Q: The target is a dehydratase from Actinomycetes, possibly one domain of a larger protein. Target sequence: MTDVHELAAALREHLGARGETATTEVERGALRSFARATGDPHPVHHGDVAPPTYVAALRAPLPDLPRPAEPFRSHLHTDDEIVLHQPIRAGDVLETVAELTDVFVKEGRVGPMLFTQVTFTTTRDGEPVSTVAWTEVEHA
The binder is a minibinder of 89 residues. Starting design: MEFVFENDDKILIVDADLSVTIDEDGNVEAVAKSKLKLYRKDDDDGEPVIDVDGKIKIKQKSNFPDIDPKYMFFVLPPGEFKLIYRRSF

Predicted starting complex, target first:
Amino acid sequence: MTDVHELAAALREHLGARGETATTEVERGALRSFARATGDPHPVHHGDVAPPTYVAALRAPLPDLPRPAEPFRSHLHTDDEIVLHQPIRAGDVLETVAELTDVFVKEGRVGPMLFTQVTFTTTRDGEPVSTVAWTEVEHA
Amino acid sequence: MEFVFENDDKILIVDADLSVTIDEDGNVEAVAKSKLKLYRKDDDDGEPVIDVDGKIKIKQKSNFPDIDPKYMFFVLPPGEFKLIYRRSF
Repeated sequence: MTDVHELAAALREHLGARGETATTEVERGALRSFARATGDPHPVHHGDVAPPTYVAALRAPLPDLPRPAEPFRSHLHTDDEIVLHQPIRAGDVLETVAELTDVFVKEGRVGPMLFTQVTFTTTRDGEPVSTVAWTEVEHA
Repeated sequence: MEFVFENDDKILIVDADLSVTIDEDGNVEAVAKSKLKLYRKDDDDGEPVIDVDGKIKIKQKSNFPDIDPKYMFFVLPPGEFKLIYRRSF
């Protein structure tokens, strides 16, 4: 049985931890596939330019973090906070890093729920491109 | 606006309010505020296991391509859930 409050306390000791840098070469085919999968009809998003939400697909490995004794049965992505500084185009080479930026617990109907926020920061040639603060809730 | 998503063992109901605003500097902000209810199909009590508020917020400069808020929800784990229907109120 995972004690959610103990896990949250352990995770809080890792706030600011960062994973390894991931490199993404933005391919035109990948942008087209993303636009089709989301149903976005905008013609610019079926060409060279990424739709604004494409940045949610720019992932990087998480740092090594404390894990629950048993896997949570339920997971839900609750929040995205996305800041776009520059457009993304086919041919861009992007670097992304994941950082644990928040951990908290809320009481739910059948017990405590663990909230974690991982923030993905993406750059191109060292210049800011985007941030995505991804919040998930997990429950036994 | 209500969305219903499903996978093998779960149903997700999303009831969202969508808005787009432009600030005085020309930055565009698109916001989807939502009530999220996650149900396990093997539970027989009819109650959600997760019942929380959620938010997708995108902020960008005005020189970016337009954003359409109704496509914002397809960035949430798209391989895990299939959309069953969408209903506007």
Where on the target does it sit?

A: Along the target strand from R73 to L84, and beside it on helix residues such as T38, H45, P52 and T53. Binder strand residues K55, K57 and K59 pair with that target strand backbone to backbone. Binder L12, L36 and I50 pack on the target's L76, while binder loop residues D42 and D45 form salt bridges with the target's R73 and R109. The binder's C-terminal helix covers the target's helical side. All of this is modelled: each verdict on binding is a prediction drawn from a computed interface, not a measurement.

Q: The starting design is the first baseline. Take Y71H. Y71 is on the binder's helix and packs on the target's G39, D40 and P41. Will Y71H let the binder engage the target more strongly?

A: No, about as strongly, by prediction, so the baseline keeps Y71. H71 hydrogen-bonds to D40 and packs on D40, P41 and H42. The new polar contact probably makes up for the smaller ring.

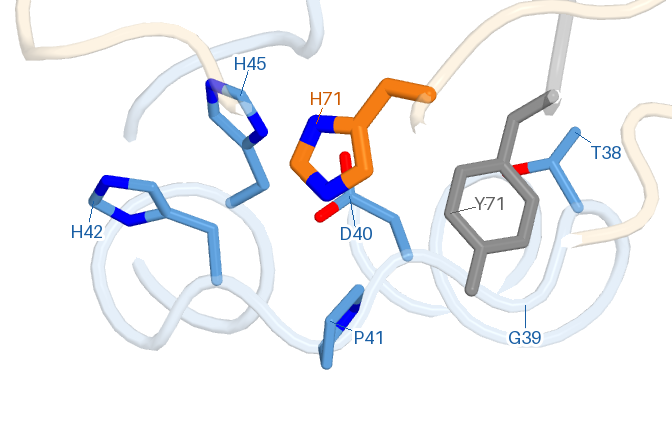
Close-up of Y71H, with the old side chain in gray, the new one in orange and target residues including D40, P41 and H42 in blue. The close-ups each come from a single predicted structure, whose polar contacts are dashed; some don't hold up in repeat predictions, and the text doesn't count them.

Q: Next, E47D together with K57E. E47, in a binder loop, packs on the target's R109. K57, on the binder's edge strand, pairs through its backbone with D80 and I82. Is the E47D, K57E variant a stronger binder?

A: No, it is expected to bind about as well, and neither substitution is kept. D47 still packs on R109 and adds a salt bridge to it. E57 keeps the backbone pairing but puts a negative charge near the target's E81. Perhaps the attraction and the repulsion offset each other, though the pair can't show that.

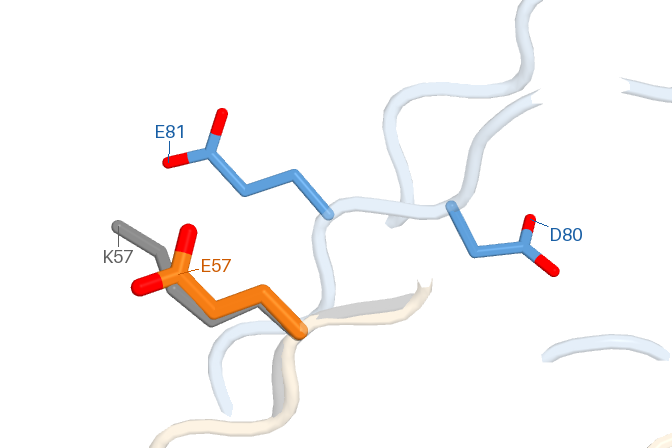
Close-up of K57E beside target residues D80 and E81.

Q: Now L36T with I58L. L36 is on a binder strand and packs on the target's L76 and T78; I58 packs on I82. Could L36T and I58L give the binder a tighter hold on the target?

A: No, a looser hold is predicted, and the baseline is unchanged. T36 only grazes L76, while L58 packs on I82 and also reaches P52. Elsewhere, binder L38 picks up L76 and Y71 loses P41. Threonine is smaller and more polar than leucine, which may be the cost, but this pair doesn't isolate it.

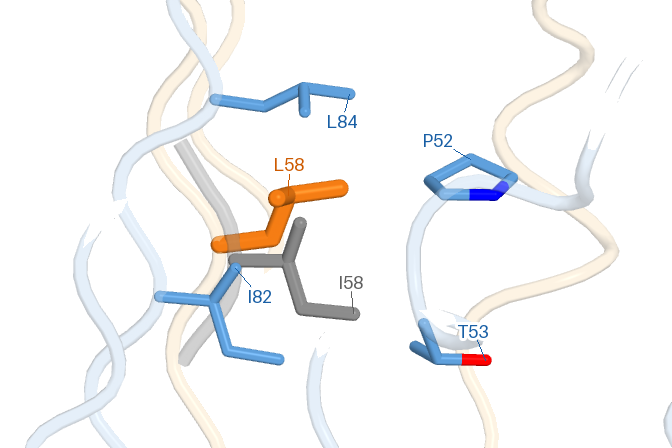
Close-up of I58L beside target residues P52, T53, I82 and L84.

Q: What about R40Q with K55T? R40 packs on the target's R73 despite their like charges, and its side chain hydrogen-bonds to S74 and to the backbone of A140. K55 pairs with T78 and D80 and bonds to D79, all through its own backbone. Will R40Q and K55T let the binder engage the target more strongly?

A: No, about as strongly, the model suggests, so R40 and K55 stay. Q40 makes no lasting contact, yet T55 keeps every backbone bond. D42 loses its salt bridge with R73, while D43 gains one with R109. Position 55 probably tolerates the change because its contacts never depended on the lysine side chain.

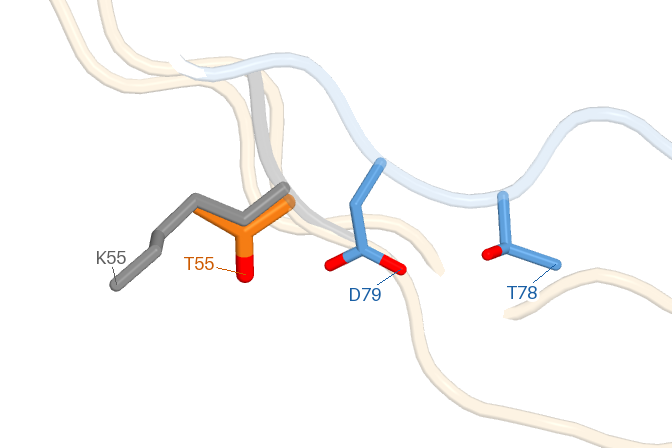
Close-up of K55T beside target residues T78 and D79.

Q: Then D45E with F64G. D45 forms a salt bridge with the target's R109, and F64, in the loop before the helix, packs on L84, H85, Q86 and P87. Is the D45E, F64G variant a stronger binder?

A: No, it is predicted to bind about as well, and the baseline stands. Neither E45 nor G64 holds a steady contact, but E47 takes over the salt bridge with R109. That may offset part of the loss; the contacts don't explain why losing the phenylalanine costs so little.

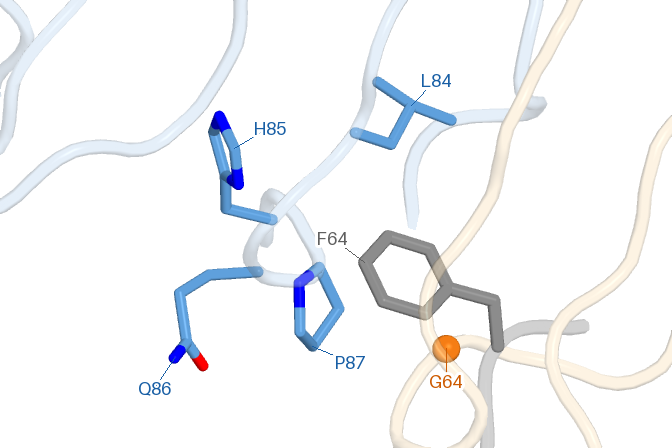
Close-up of F64G beside target residues L84, H85, Q86 and P87.

Q: V75I is a single substitution. V75 is on the helix and packs on the target's T53. Could V75I give the binder a tighter hold on the target?

A: No, the hold is expected to stay similar, so V75 remains. I75 still packs on T53 and also reaches A56. The slightly larger side chain seems to add too little to matter.

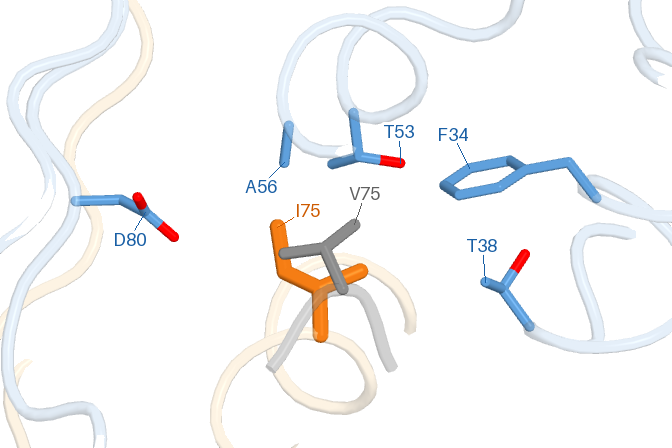
Close-up of V75I beside target residues T38, T53 and A56.

Q: Consider L12W with K57R. L12 packs on the target's L76, and K57 makes the backbone pairing with D80 and I82. Will L12W and K57R let the binder engage the target more strongly?

A: No, far less strongly, according to the prediction, and both are dropped. The model doesn't settle on a dependable placement, so no new contacts can be read. Tryptophan is much bulkier than leucine, whereas K57R keeps the positive charge, so L12W is the likelier culprit. The two aren't tested apart.

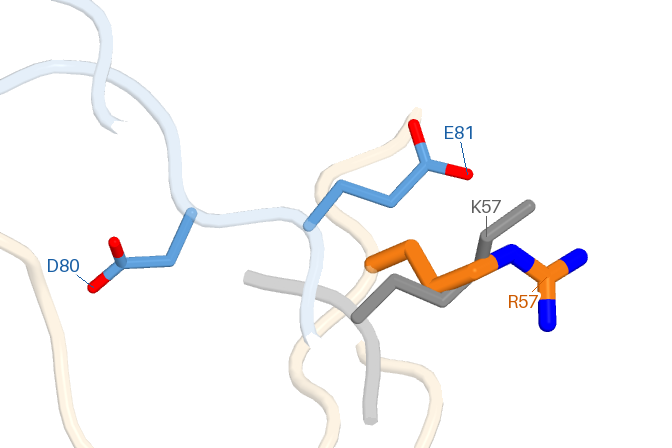
Close-up of K57R beside target residues D80 and E81, with the variant laid onto the earlier design's pose.

Q: V52M with K55Y comes next. V52 packs on the target's M113, and K55 makes its backbone bonds to T78, D79 and D80. Is the V52M, K55Y variant a stronger binder?

A: No, it comes out as binding about equally well, and the baseline is kept. M52 packs on T78 and F115 instead of M113. Y55 keeps the backbone bonds and packs on D79. Binder V49 gains H139 while I50 loses M113, so contacts appear to be exchanged rather than added.

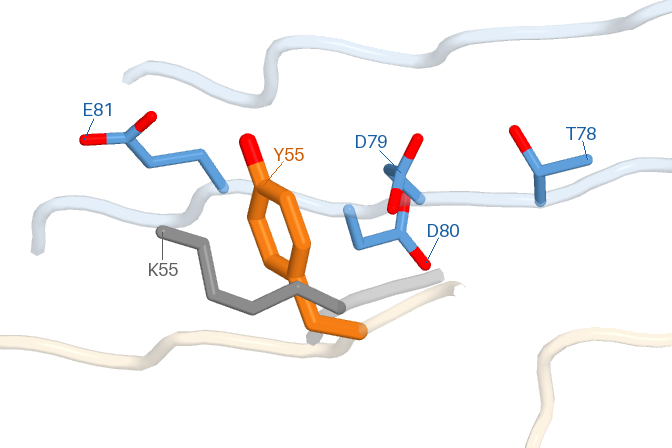
Close-up of K55Y beside target residues T78, D79, D80 and E81.

Q: Try L36T alone. The baseline's L36 still packs on the target's L76 and T78. Could L36T give the binder a tighter hold on the target?

A: No, a looser hold is predicted, so L36 stays. T36 just grazes L76, and a new contact between binder V49 and the target's V110 doesn't compensate. Here the substitution is isolated: threonine, smaller and more polar, probably covers this greasy patch poorly.

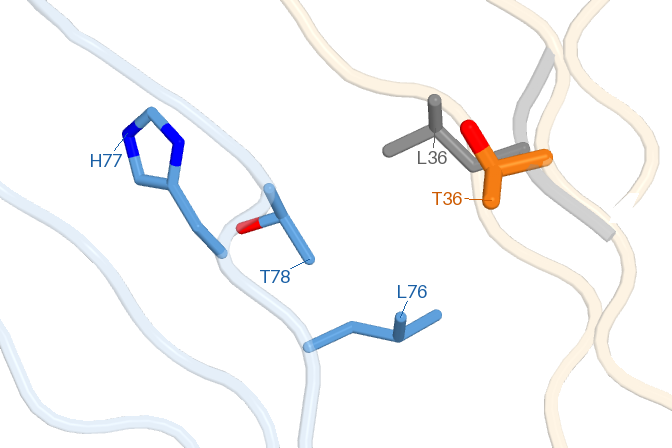
Close-up of L36T beside target residues L76, H77 and T78.

Q: Now V49E with F64N. V49 lightly touches the target's S74, R109 and H139, while F64 packs on L84, H85, Q86 and P87. Will V49E and F64N let the binder engage the target more strongly?

A: No, about as strongly, in the model's estimate; neither is carried forward. E49 hydrogen-bonds to S74 and H139 and packs on H139. N64 bonds to the backbone of L84 and still packs on L84 and P87. K10 trades packing on S74 for a hydrogen bond, and K61 pairs with L84, but R40 loses its packing on R73 and its bond to S74. New polar contacts may simply be replacing old ones.

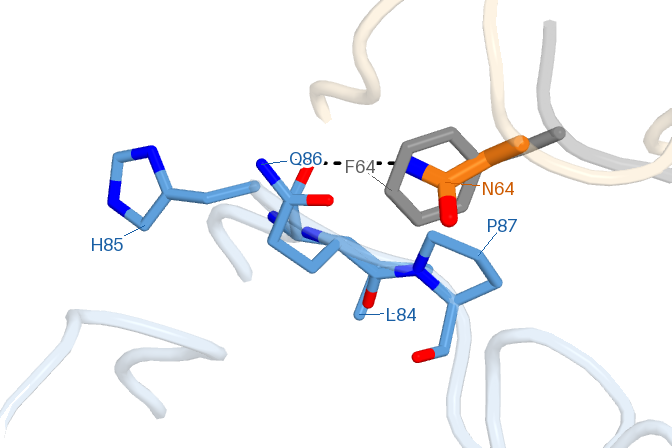
Close-up of F64N beside target residues L84, H85, Q86 and P87.

Q: Back to position 36, with L36K. The leucine there packs on the target's L76 and T78. Is the L36K variant a stronger binder?

A: No, it's predicted to be a far weaker binder, and the baseline keeps L36. No trustworthy placement emerges, so the lysine's contacts are unknown. A positive charge probably suits the spot beside L76 badly.

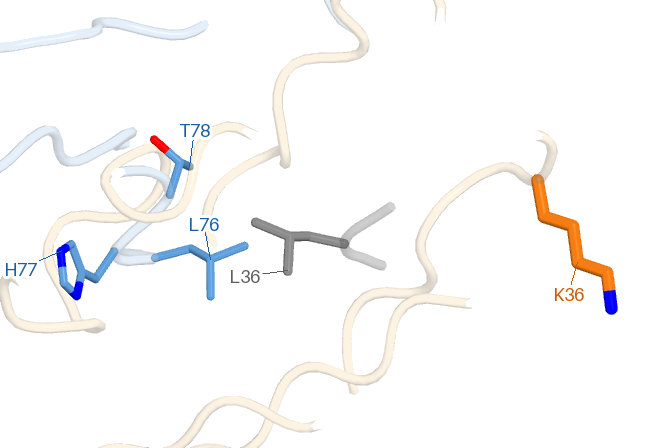
Close-up of L36K beside target residues L76, H77 and T78, with the variant laid onto the earlier design's pose.

Q: What of L76V in the binder? This is the binder's own L76, on its helix, which only brushes the target's H77. Could L76V give the binder a tighter hold on the target?

A: No, the hold is predicted to stay similar, and the leucine is retained. V76 has no steady contact. Nearby, P65 packs on P87, I67 on H45 and M72 on P52. The original side chain had little contact to lose, which likely explains the small effect.

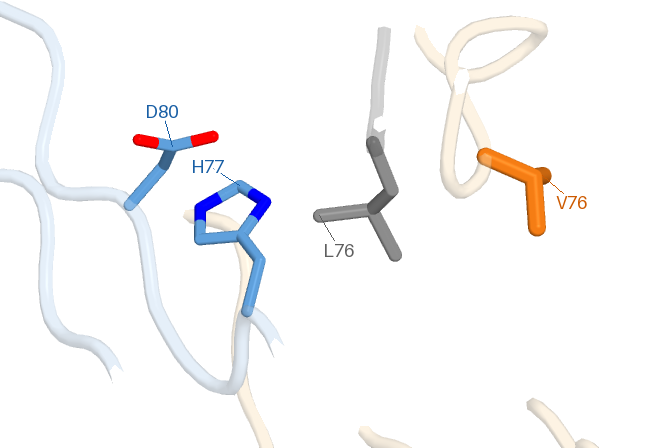
Close-up of binder L76V beside target residues H77 and D80.

Q: Next is K59L with G79A. K59 pairs backbone to backbone with the target's I82 and L84; G79, on the helix, has no steady contact. Will K59L and G79A let the binder engage the target more strongly?

A: Yes, more strongly, by prediction, so both substitutions enter the new baseline. L59 keeps the same pairing and A79 still makes no steady contact. The gains lie elsewhere: I58 packs on L84, K61 pairs with L84, and N63 hydrogen-bonds to Q86. The contacts don't show which substitution is responsible.

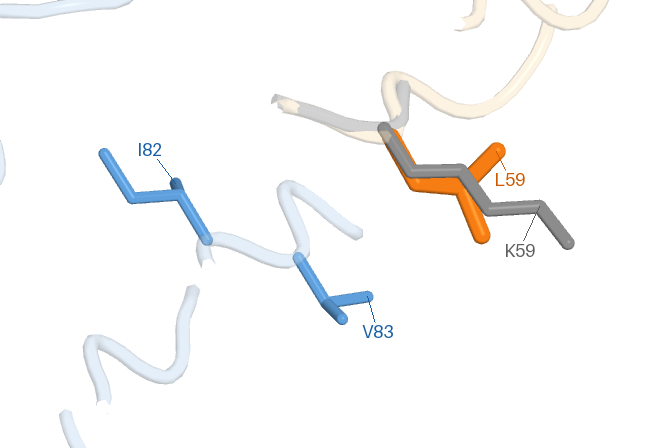
Close-up of K59L beside target residues I82 and V83.

Q: On that baseline, take V49E with M72Y. V49 lightly touches the target's S74, R109 and H139, and M72, on the helix, packs on P52. Is the V49E, M72Y variant a stronger binder?

A: No, it is expected to bind about as well, so the baseline doesn't move. E49 again bonds to S74 and H139 and packs on H139, and Y72 still packs on P52. K10 swaps packing on S74 for a hydrogen bond, while R40 loses its bonds to S74 and the A140 backbone. Gains and losses seem to balance.

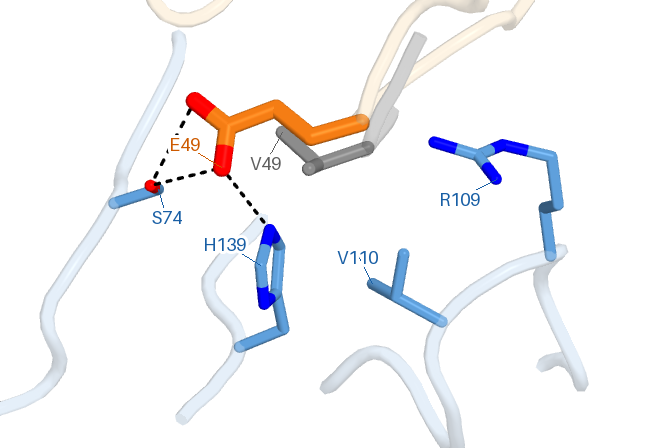
Close-up of V49E beside target residues S74, R109, V110 and H139.

Q: Now L76V returns, paired with E80L. In this baseline the binder's L76 packs on the target's T38, and E80, further along the helix, touches nothing steadily. Could L76V and E80L give the binder a tighter hold on the target?

A: Yes, a tighter hold is predicted, and both join the baseline. L80 packs on T53, while V76 merely skims P52 and T53. L83 gains F34, V75 gains D40, and Y71 trades P41 for H42; I67 loses H45. A greasy side chain replacing an idle charge is a plausible reason, though the pair leaves the credit shared.

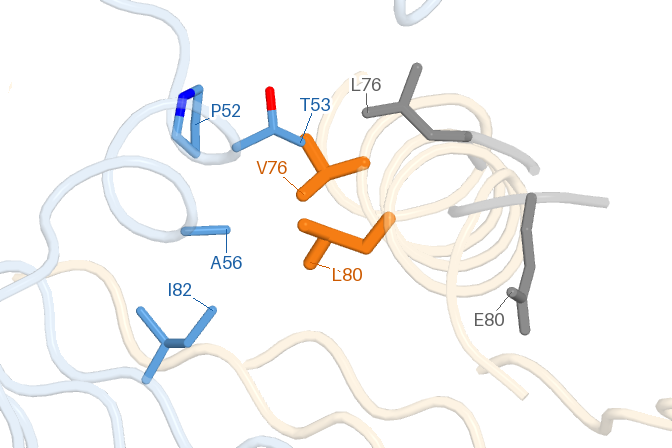
Close-up of L76V and E80L beside target residues P52, T53, A56 and I82, with the old binder laid onto the new pose.

Q: Consider V76L with A79G, which restores the starting residue at both positions. V76 skims the target's P52 and T53, and A79 skims T38 and T53. Will V76L and A79G let the binder engage the target more strongly?

A: No, about as strongly, the prediction says, so V76 and A79 stay. L76 has no steady contact and G79 only brushes T38. E47 gains a backbone hydrogen bond to R109. Both side chains touch the target so lightly that swapping them probably matters little.

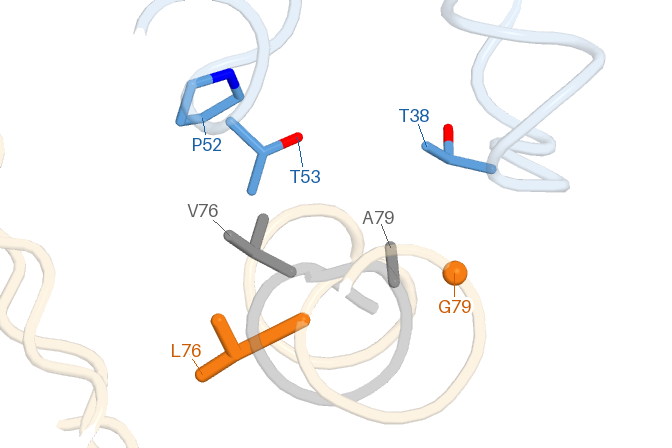
Close-up of A79G and V76L beside target residues T38, P52 and T53.

Q: Then I67D. I67 is in the loop leading into the helix and only brushes the target's P52. Is the I67D variant a stronger binder?

A: Yes, it is predicted to be stronger, and D67 enters the baseline. D67 itself holds no steady contact. P65 gains packing on the target's V49, while N63 loses its bond to the backbone of H85. These contacts don't explain the improvement.

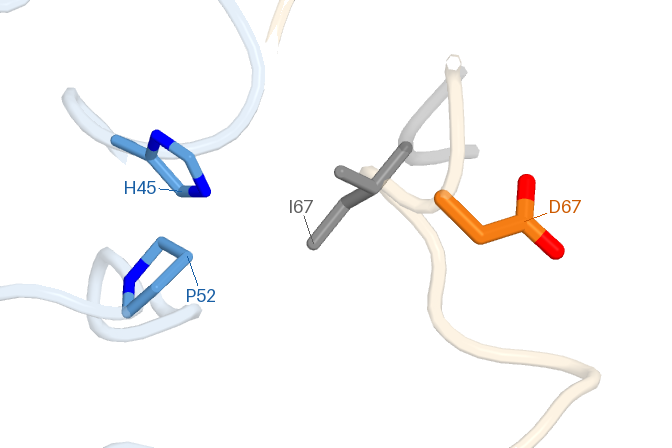
Close-up of I67D beside target residues H45 and P52.

Q: Which design is the overall best?

A: The one carrying K59L, G79A, L76V, E80L and I67D, predicted to bind far more strongly than the start.
Final design: MEFVFENDDKILIVDADLSVTIDEDGNVEAVAKSKLKLYRKDDDDGEPVIDVDGKIKILQKSNFPDDDPKYMFFVVPPALFKLIYRRSF

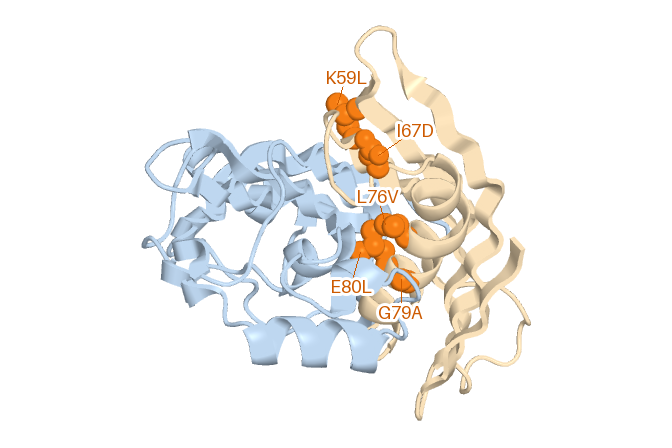
The whole final complex, with the target in pale blue, the binder in pale orange and the side chains that differ from the start as orange spheres.

Q: What does this target want from a binder?

A: The predictions favor a greasy side chain at position 36, against the target's L76 and T78: threonine alone weakens the design and lysine does so severely. Leucine at 12 packs on the same L76, and the pair containing L12W fares very badly, so bulk there is a risk, though not an isolated one.

Along the edge strand, backbone pairing with T78, D80, I82 and L84 is what to preserve. Position 55 accepts threonine or tyrosine, at least within pairs, and leucine at 59 belongs to a favored pair. Acidic loop residues suit R73 and R109, and neighbors can take over one another's salt bridges.

On the helix, leucine at 80 offers packing on T53 and belongs to a favored pair; positions 76 and 79 seem to matter less. Aspartate at 67 is favored by itself, for reasons the contacts leave open. Above all, avoid placing charge or much extra bulk against L76.